Biochemist: Our target is a YlxR domain-containing protein from Chloroflexota, and the site is a helical patch on its surface.

Target: MVKTASKQTKRPKHVPLRTCISCRETKSKRELLRVVRTPDGHVLIDDTGKKSGRGAYLCARLTCWKNALKSKRLEHEFEIAISDEDRANLEAYVATLPTD

Starting nanobody: QVQLVESGGGSVQAGGSLRLSCAASGKTSSIKRFGWFRQAPGKEREGVAALVVLFDSAYYADSVKGRFTVSLDNAKNTVYLQMNSLKPEDTALYYCAAELRFSVGVLDEDVYDYWGQGTQVTVSA

In silico complex, binder last:
Amino acid sequence: MVKTASKQTKRPKHVPLRTCISCRETKSKRELLRVVRTPDGHVLIDDTGKKSGRGAYLCARLTCWKNALKSKRLEHEFEIAISDEDRANLEAYVATLPTD
Amino acid sequence: QVQLVESGGGSVQAGGSLRLSCAASGKTSSIKRFGWFRQAPGKEREGVAALVVLFDSAYYADSVKGRFTVSLDNAKNTVYLQMNSLKPEDTALYYCAAELRFSVGVLDEDVYDYWGQGTQVTVSA
Repeated sequence: MVKTASKQTKRPKHVPLRTCISCRETKSKRELLRVVRTPDGHVLIDDTGKKSGRGAYLCARLTCWKNALKSKRLEHEFEIAISDEDRANLEAYVATLPTD
Repeated sequence: QVQLVESGGGSVQAGGSLRLSCAASGKTSSIKRFGWFRQAPGKEREGVAALVVLFDSAYYADSVKGRFTVSLDNAKNTVYLQMNSLKPEDTALYYCAAELRFSVGVLDEDVYDYWGQGTQVTVSA
């Protein structure tokens, strides 16, 4: 009895991969949060993927965000000091996520 | 549900230091941010410092940056305000406050849910 070829599950064709700047894991872009340095020098969460500017990606996990915020990883990545206002807004957003 | 008790106030000469403490009790696991506020005679109450618990992040009013440091002992649920290089204009009633949710405006008194009774700091010339 000749076995038929098993069907292979397809990976999503058009979902690119990105690397978390904190833990260095590579995942689907859909599993990561995009943070952007806007052209006018603000650092914000880009929840639509449409904000203009230099982007970086982080896991939606508290440990990755704590590391990035405390180690100045984002400031290094974006080559800008993050203002107190932007930092406070990032913290408020990350705290509302359904992550540990 | 949260009680806050400040201590460590007193009188000091200009240039001196004081350390304020704020002990939190009750449902302290719900506290997201601590704030220090002050009210001088004849003035509106103003934000001095804030500490975001989850990130251990500190924020300061411009008038105290470099002189004041806020910190948290999470095991004791106690927040501190180390005040160095004190000036007569730092004379005020100092309040500890706690917020149970994240809001923008870390030094905005309107977002804080619970308040202590205050501790007096007097700085003589």

How do they meet?

Structural biologist: Every structure and outcome here is predicted, not measured. Numbering is sequential along each chain. In the binder's CDR2, Leu54 rests on target Leu62 and Ala95, and Phe55 on target Lys66, Leu69, Glu91 and Val94. Binder Ser57 and Tyr59 hydrogen-bond to target Glu91. Framework Lys65 forms a salt bridge with target Asp84, and CDR3's Phe102 covers target Ala92 and Ala95.

Biochemist: Call our best design so far the parent. Would swapping it for the Val52→Ala + Phe55→Asn candidate improve our hit?

Structural biologist: No, a large predicted setback. Binder Val52 only grazes target Glu91, whereas Phe55 has extensive packing. The candidate has no reliable pose, perhaps because small, polar asparagine cannot replace the ring, though either substitution could be responsible.

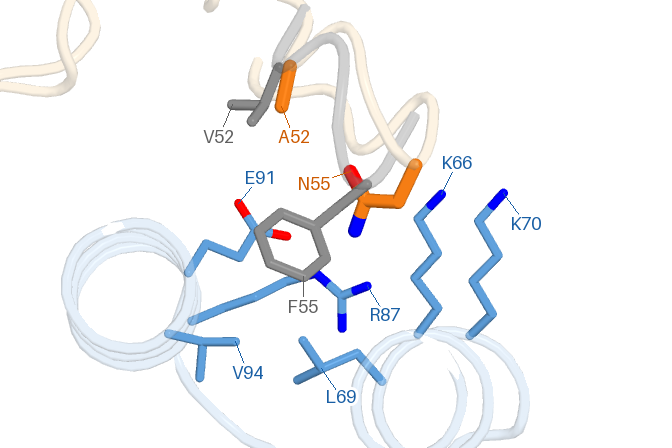
Val52→Ala + Phe55→Asn overlaid on the parent's pose near target Lys66, Leu69 and Glu91, with old side chains gray, new ones orange and target residues blue. Only one of the repeated predictions is pictured each time, with dashes for its possible hydrogen bonds; a bond that most other predictions lack is treated as absent in the text.

Biochemist: Good or bad for binding: Phe102→Leu + Val104→Pro?

Structural biologist: Good, by prediction, and this becomes the parent. In CDR3, Leu102 keeps target Ala92 but gives up Ala95, while Pro104 brushes target Asn89 as valine does. The contacts don't explain the gain; proline may stiffen the loop.

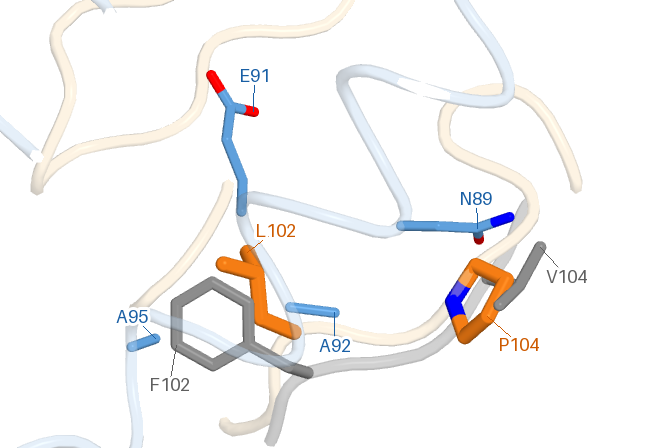
Phe102→Leu + Val104→Pro beside target Asn89, Ala92 and Ala95.

Biochemist: Does Tyr59→Lys + Pro104→Leu enhance binding?

Structural biologist: No, predicted binding falls sharply. The parent's Tyr59 lies against target Asp84, Arg87 and Ala88, hydrogen-bonding to Glu91 and the Ala88 backbone. The candidate cannot be placed confidently. Flexible lysine probably replaces neither ring nor hydroxyl, and losing proline may contribute.

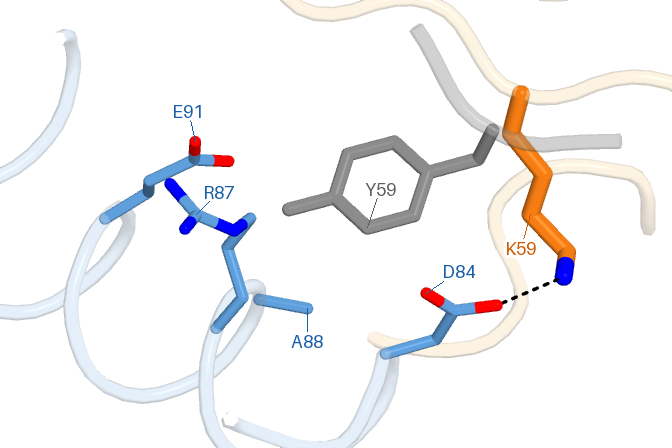
Tyr59→Lys beside target Asp84, Arg87, Ala88 and Glu91.

Biochemist: Would Val52→Ile + Tyr59→Ser improve on the parent?

Structural biologist: No, a major setback in the model, with no dependable pose. Serine keeps a hydroxyl, but is probably too short to reproduce tyrosine's bonds to target Ala88 and Glu91. The effect of the bulkier isoleucine cannot be separated out.

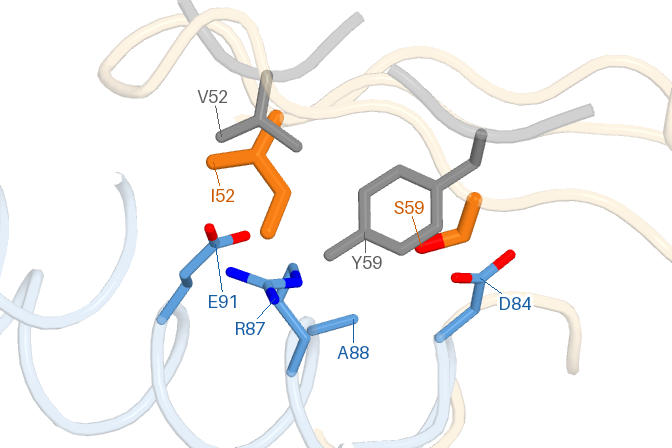
Val52→Ile + Tyr59→Ser near target Arg87, Ala88 and Glu91.

Biochemist: Is Val52→Asn + Phe55→Gln good or bad for binding?

Structural biologist: Predicted to be very bad. The parent's Phe55 nestles among target Leu62, Lys66, Leu69, Glu91 and Val94, while the candidate's placement is uncertain. Those side chains, including the stems of the charged ones, offer a greasy surface that likely suits an amide poorly.

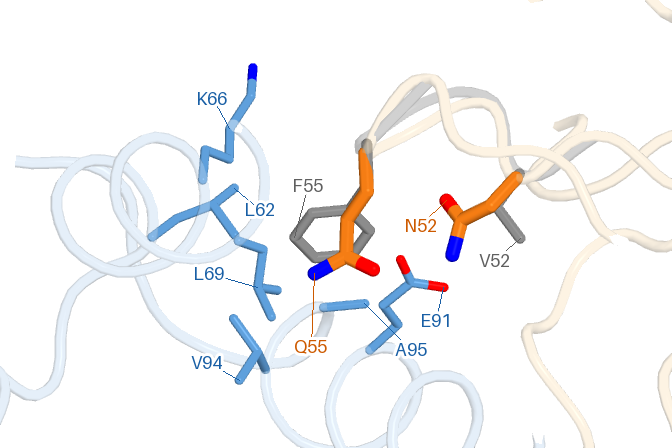
Val52→Asn + Phe55→Gln overlaid on the parent's pose near target Leu62, Leu69 and Val94.

Biochemist: Does Phe55→Leu + Tyr59→Glu strengthen binding?

Structural biologist: No, expected binding is far weaker. Both of these CDR2 rings go, and no convincing pose remains. Leucine is hydrophobic but smaller, and glutamate may be repelled by target Asp84 and Glu91, so leucine alone cannot be judged.

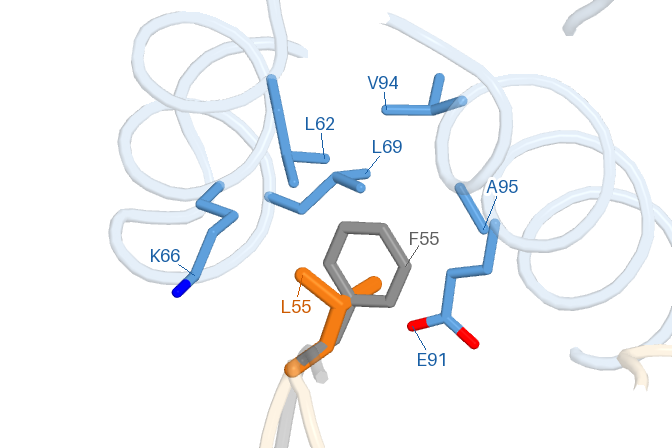
Phe55→Leu overlaid on the parent's pose near target Leu62, Leu69 and Val94.

Biochemist: Would trading the parent for Val53→Pro improve our hit?

Structural biologist: Yes, a predicted improvement, and we carry it forward. Neither residue at this CDR2 position contacts the target steadily, but binder Phe55 gains packing against target Ala95. Proline restricts the backbone and may hold the loop in a better shape.

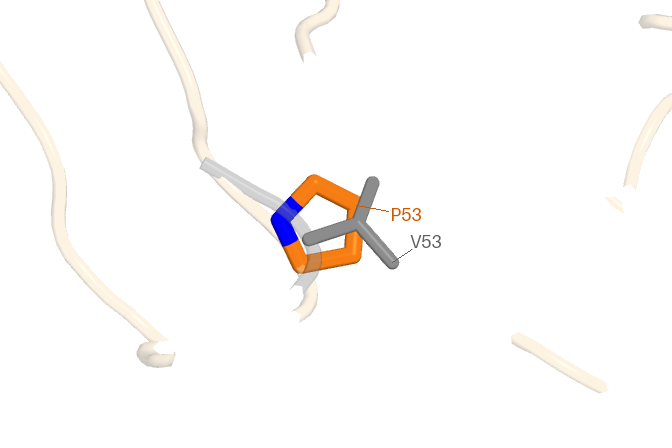
Val53→Pro, with no target residue close enough to draw.

Biochemist: Good or bad: Val52→Thr + Pro104→Val?

Structural biologist: Neither, by prediction, so the parent stays. Binder Thr52, similar in shape to valine, still skims target Glu91. Binder Val104 sits more fully against target Asn89, but binder Tyr59 loses its bond to the target's Ala88 backbone. These changes may cancel.

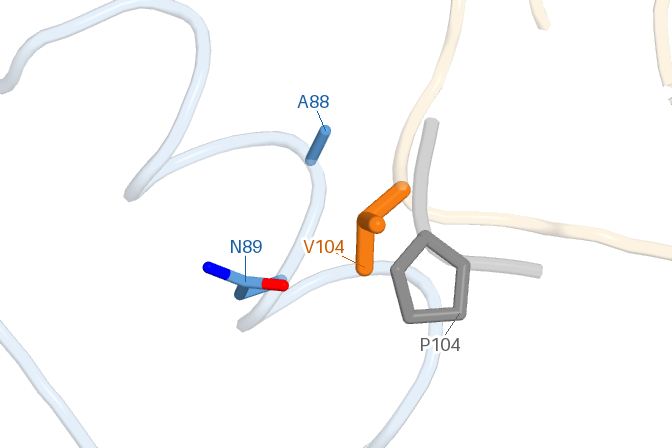
Pro104→Val beside target Ala88 and Asn89.

Biochemist: Does Leu102→Ser + Pro104→Ser enhance binding?

Structural biologist: No, it greatly reduces modelled binding. Binder Ser102 still meets target Ala92, and Ser104 grazes target Asn89 and Ala92. The lost contacts are in CDR2: Phe55 leaves target Ala95, and Tyr59 loses its bond to target Ala88. A more polar, flexible CDR3 may unsettle the neighbouring loop.

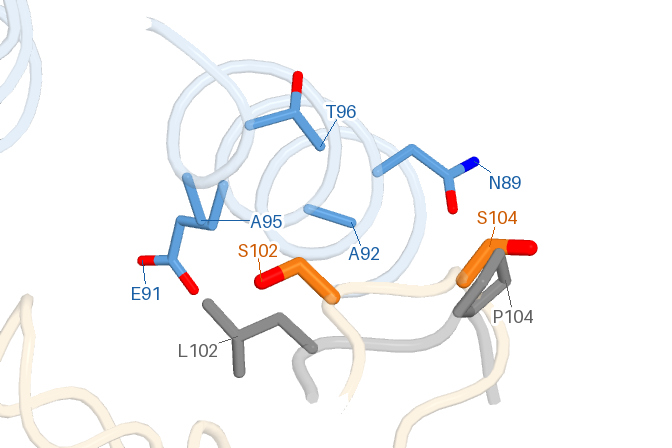
Leu102→Ser + Pro104→Ser near target Asn89, Ala92 and Ala95.

Biochemist: Would switching to Phe34→Tyr be an improvement?

Structural biologist: No, the prediction is a lateral change, and we keep the parent. This CDR1 position has no lasting target contact with either ring, so the added hydroxyl apparently offers the interface nothing.

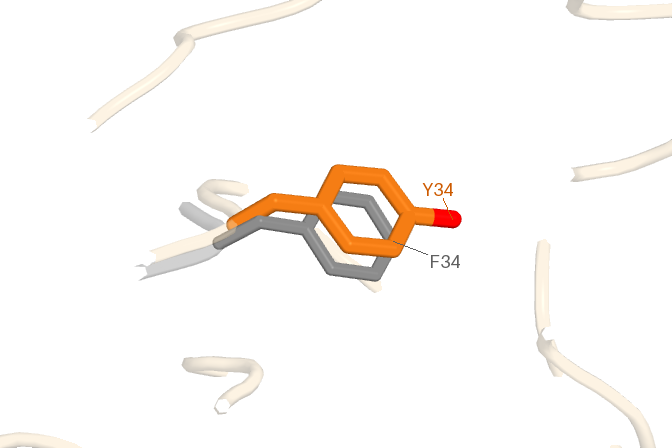
Phe34→Tyr, with no target residue near enough to show.

Biochemist: Good or bad for binding: Val52→Tyr + Leu54→Asp?

Structural biologist: Very bad, as computed. The parent's Leu54 leans on target Leu62, Lys66 and Ala95; the candidate has no trustworthy pose. Burying aspartate's charge there could be costly despite the nearby lysine, and tyrosine may crowd the space valine occupies.

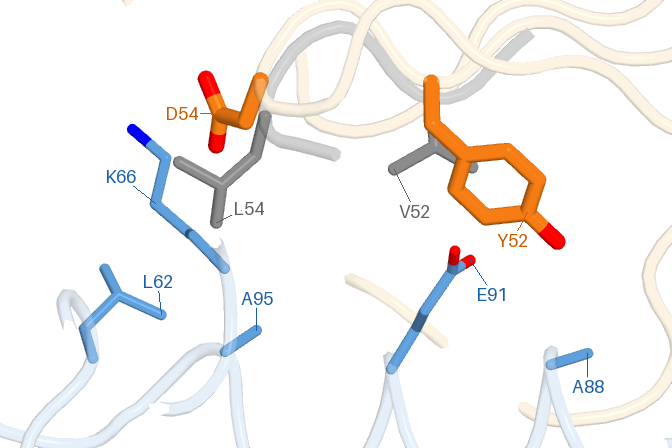
Val52→Tyr + Leu54→Asp overlaid on the parent's pose near target Leu62, Lys66 and Glu91.

Biochemist: Does Phe55→Tyr + Tyr59→Gln help binding?

Structural biologist: No, predicted binding drops steeply, and the pose is unresolved. Tyrosine may push a hydroxyl into the hydrophobic patch around target Leu69 and Val94, while glutamine lacks the ring that covers target Arg87 and Ala88. Either could explain it.

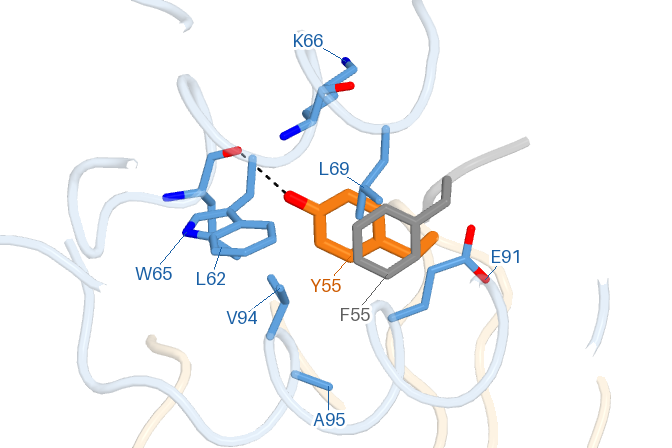
Phe55→Tyr among target Leu62, Trp65, Leu69 and Val94.

Biochemist: Would replacing the parent with Lys32→Ser + Glu109→Pro improve our hit?

Structural biologist: Yes, a computed improvement, making this the parent. Neither position, in CDR1 and CDR3 respectively, touches the target consistently before or after, so contacts offer no explanation. Altered loop shape or charge is possible, and neither substitution earns the credit alone.

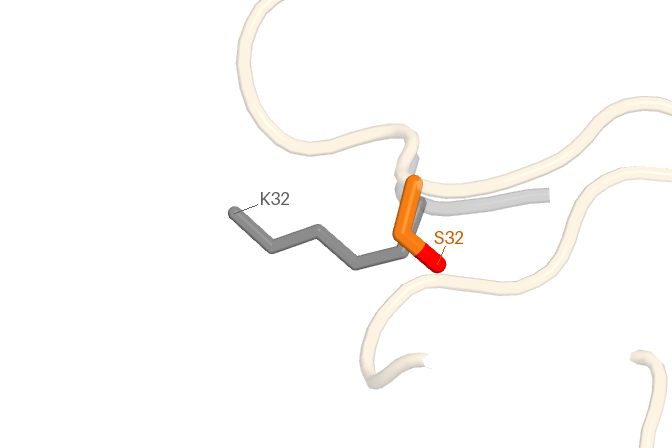
Lys32→Ser, with no target residue within drawing range.

Biochemist: Is Tyr59→Lys + Ser103→Asp good or bad?

Structural biologist: Very bad for predicted binding, leaving no well-defined pose. In CDR3, the parent's Ser103 only brushes target Ala92, so losing tyrosine's packing and hydrogen bonds seems the likelier cause, even with target Asp84 and Glu91 available to lysine. Aspartate may also hurt.

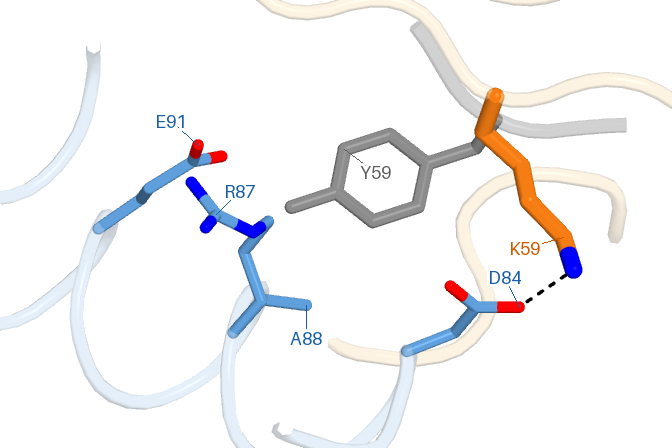
Tyr59→Lys near target Asp84, Arg87, Ala88 and Glu91.

Biochemist: Does Val52→Thr + Ala58→Thr enhance binding?

Structural biologist: No, expected binding is about the same, and the parent stays. In CDR2, Thr52 grazes target Glu91 like valine, and position 58 still makes no steady contact. Binder Arg33 gains a salt bridge to target Glu91, and binder Pro104 settles against target Asn89, yet these additions bring no evident benefit.

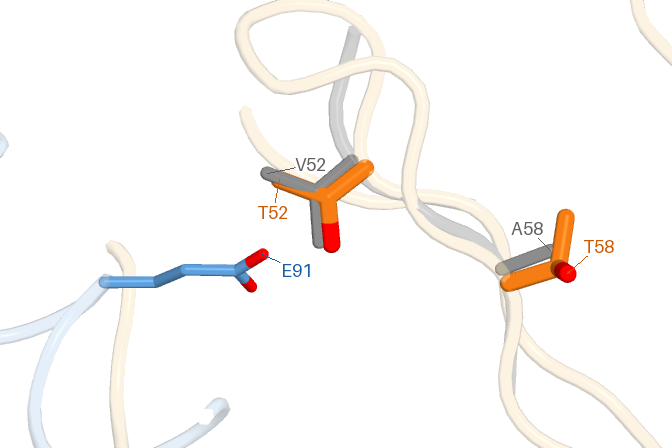
Val52→Thr + Ala58→Thr with target Glu91.

Biochemist: Would Ser57→Arg + Pro104→Gly improve on the parent?

Structural biologist: No, a predicted setback. Binder Arg57 trades serine's hydrogen bond to target Glu91 for packing on target Glu91 and Arg87, bringing positive charges close together. Binder Gly104 only skims target Ala88, Asn89 and Ala92, whereas proline rests on Ala92. Binder Tyr59 gains packing against target Glu91, but Phe55 loses target Ala95. Repulsion and a looser loop may both matter.

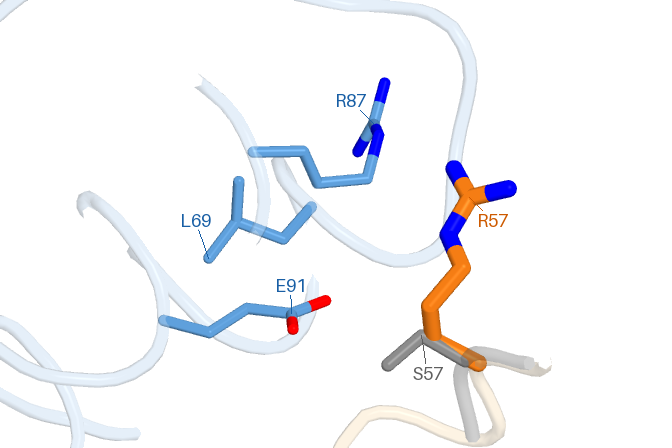
Ser57→Arg beside target Leu69, Arg87 and Glu91.

Biochemist: Which design comes out best overall?

Structural biologist: The one carrying Lys32→Ser + Val53→Pro + Phe102→Leu + Val104→Pro + Glu109→Pro. It is predicted to be far better than the start, with a confidently modelled interface.

Its sequence: QVQLVESGGGSVQAGGSLRLSCAASGKTSSISRFGWFRQAPGKEREGVAALVPLFDSAYYADSVKGRFTVSLDNAKNTVYLQMNSLKPEDTALYYCAAELRLSPGVLDPDVYDYWGQGTQVTVSA

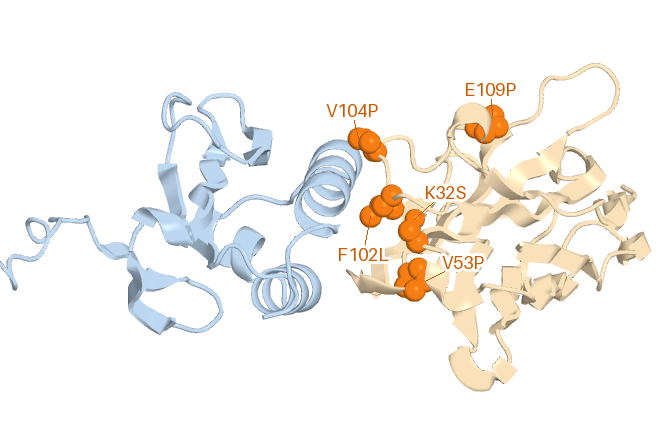
The final complex, with the target pale blue, the binder pale orange and side chains that differ from the start as orange spheres.

Biochemist: So what does this target want from a binder?

Structural biologist: The predictions favor hydrophobic Leu54 and Phe55 on the binder, together covering target Leu62, Lys66, Leu69, Val94 and Ala95. They favor small, hydrogen-bonding Ser57 facing target Glu91, and Tyr59 with both its ring and its bonds to target Ala88 and Glu91. Binder Lys65 pairs with target Asp84, though no substitution tests it. In CDR3, nonpolar Leu102 and Pro104 suit the surface around target Ala92.

The gains come from around the CDR2 contact residues, and each includes a proline, although only Pro53 is isolated. Binder position 52 tolerates valine or threonine. The predictions argue against polar replacements at binder positions 54 and 55, removing Tyr59, placing arginine beside target Arg87, or putting serines at both 102 and 104, with the caution that all these warnings rest on paired substitutions.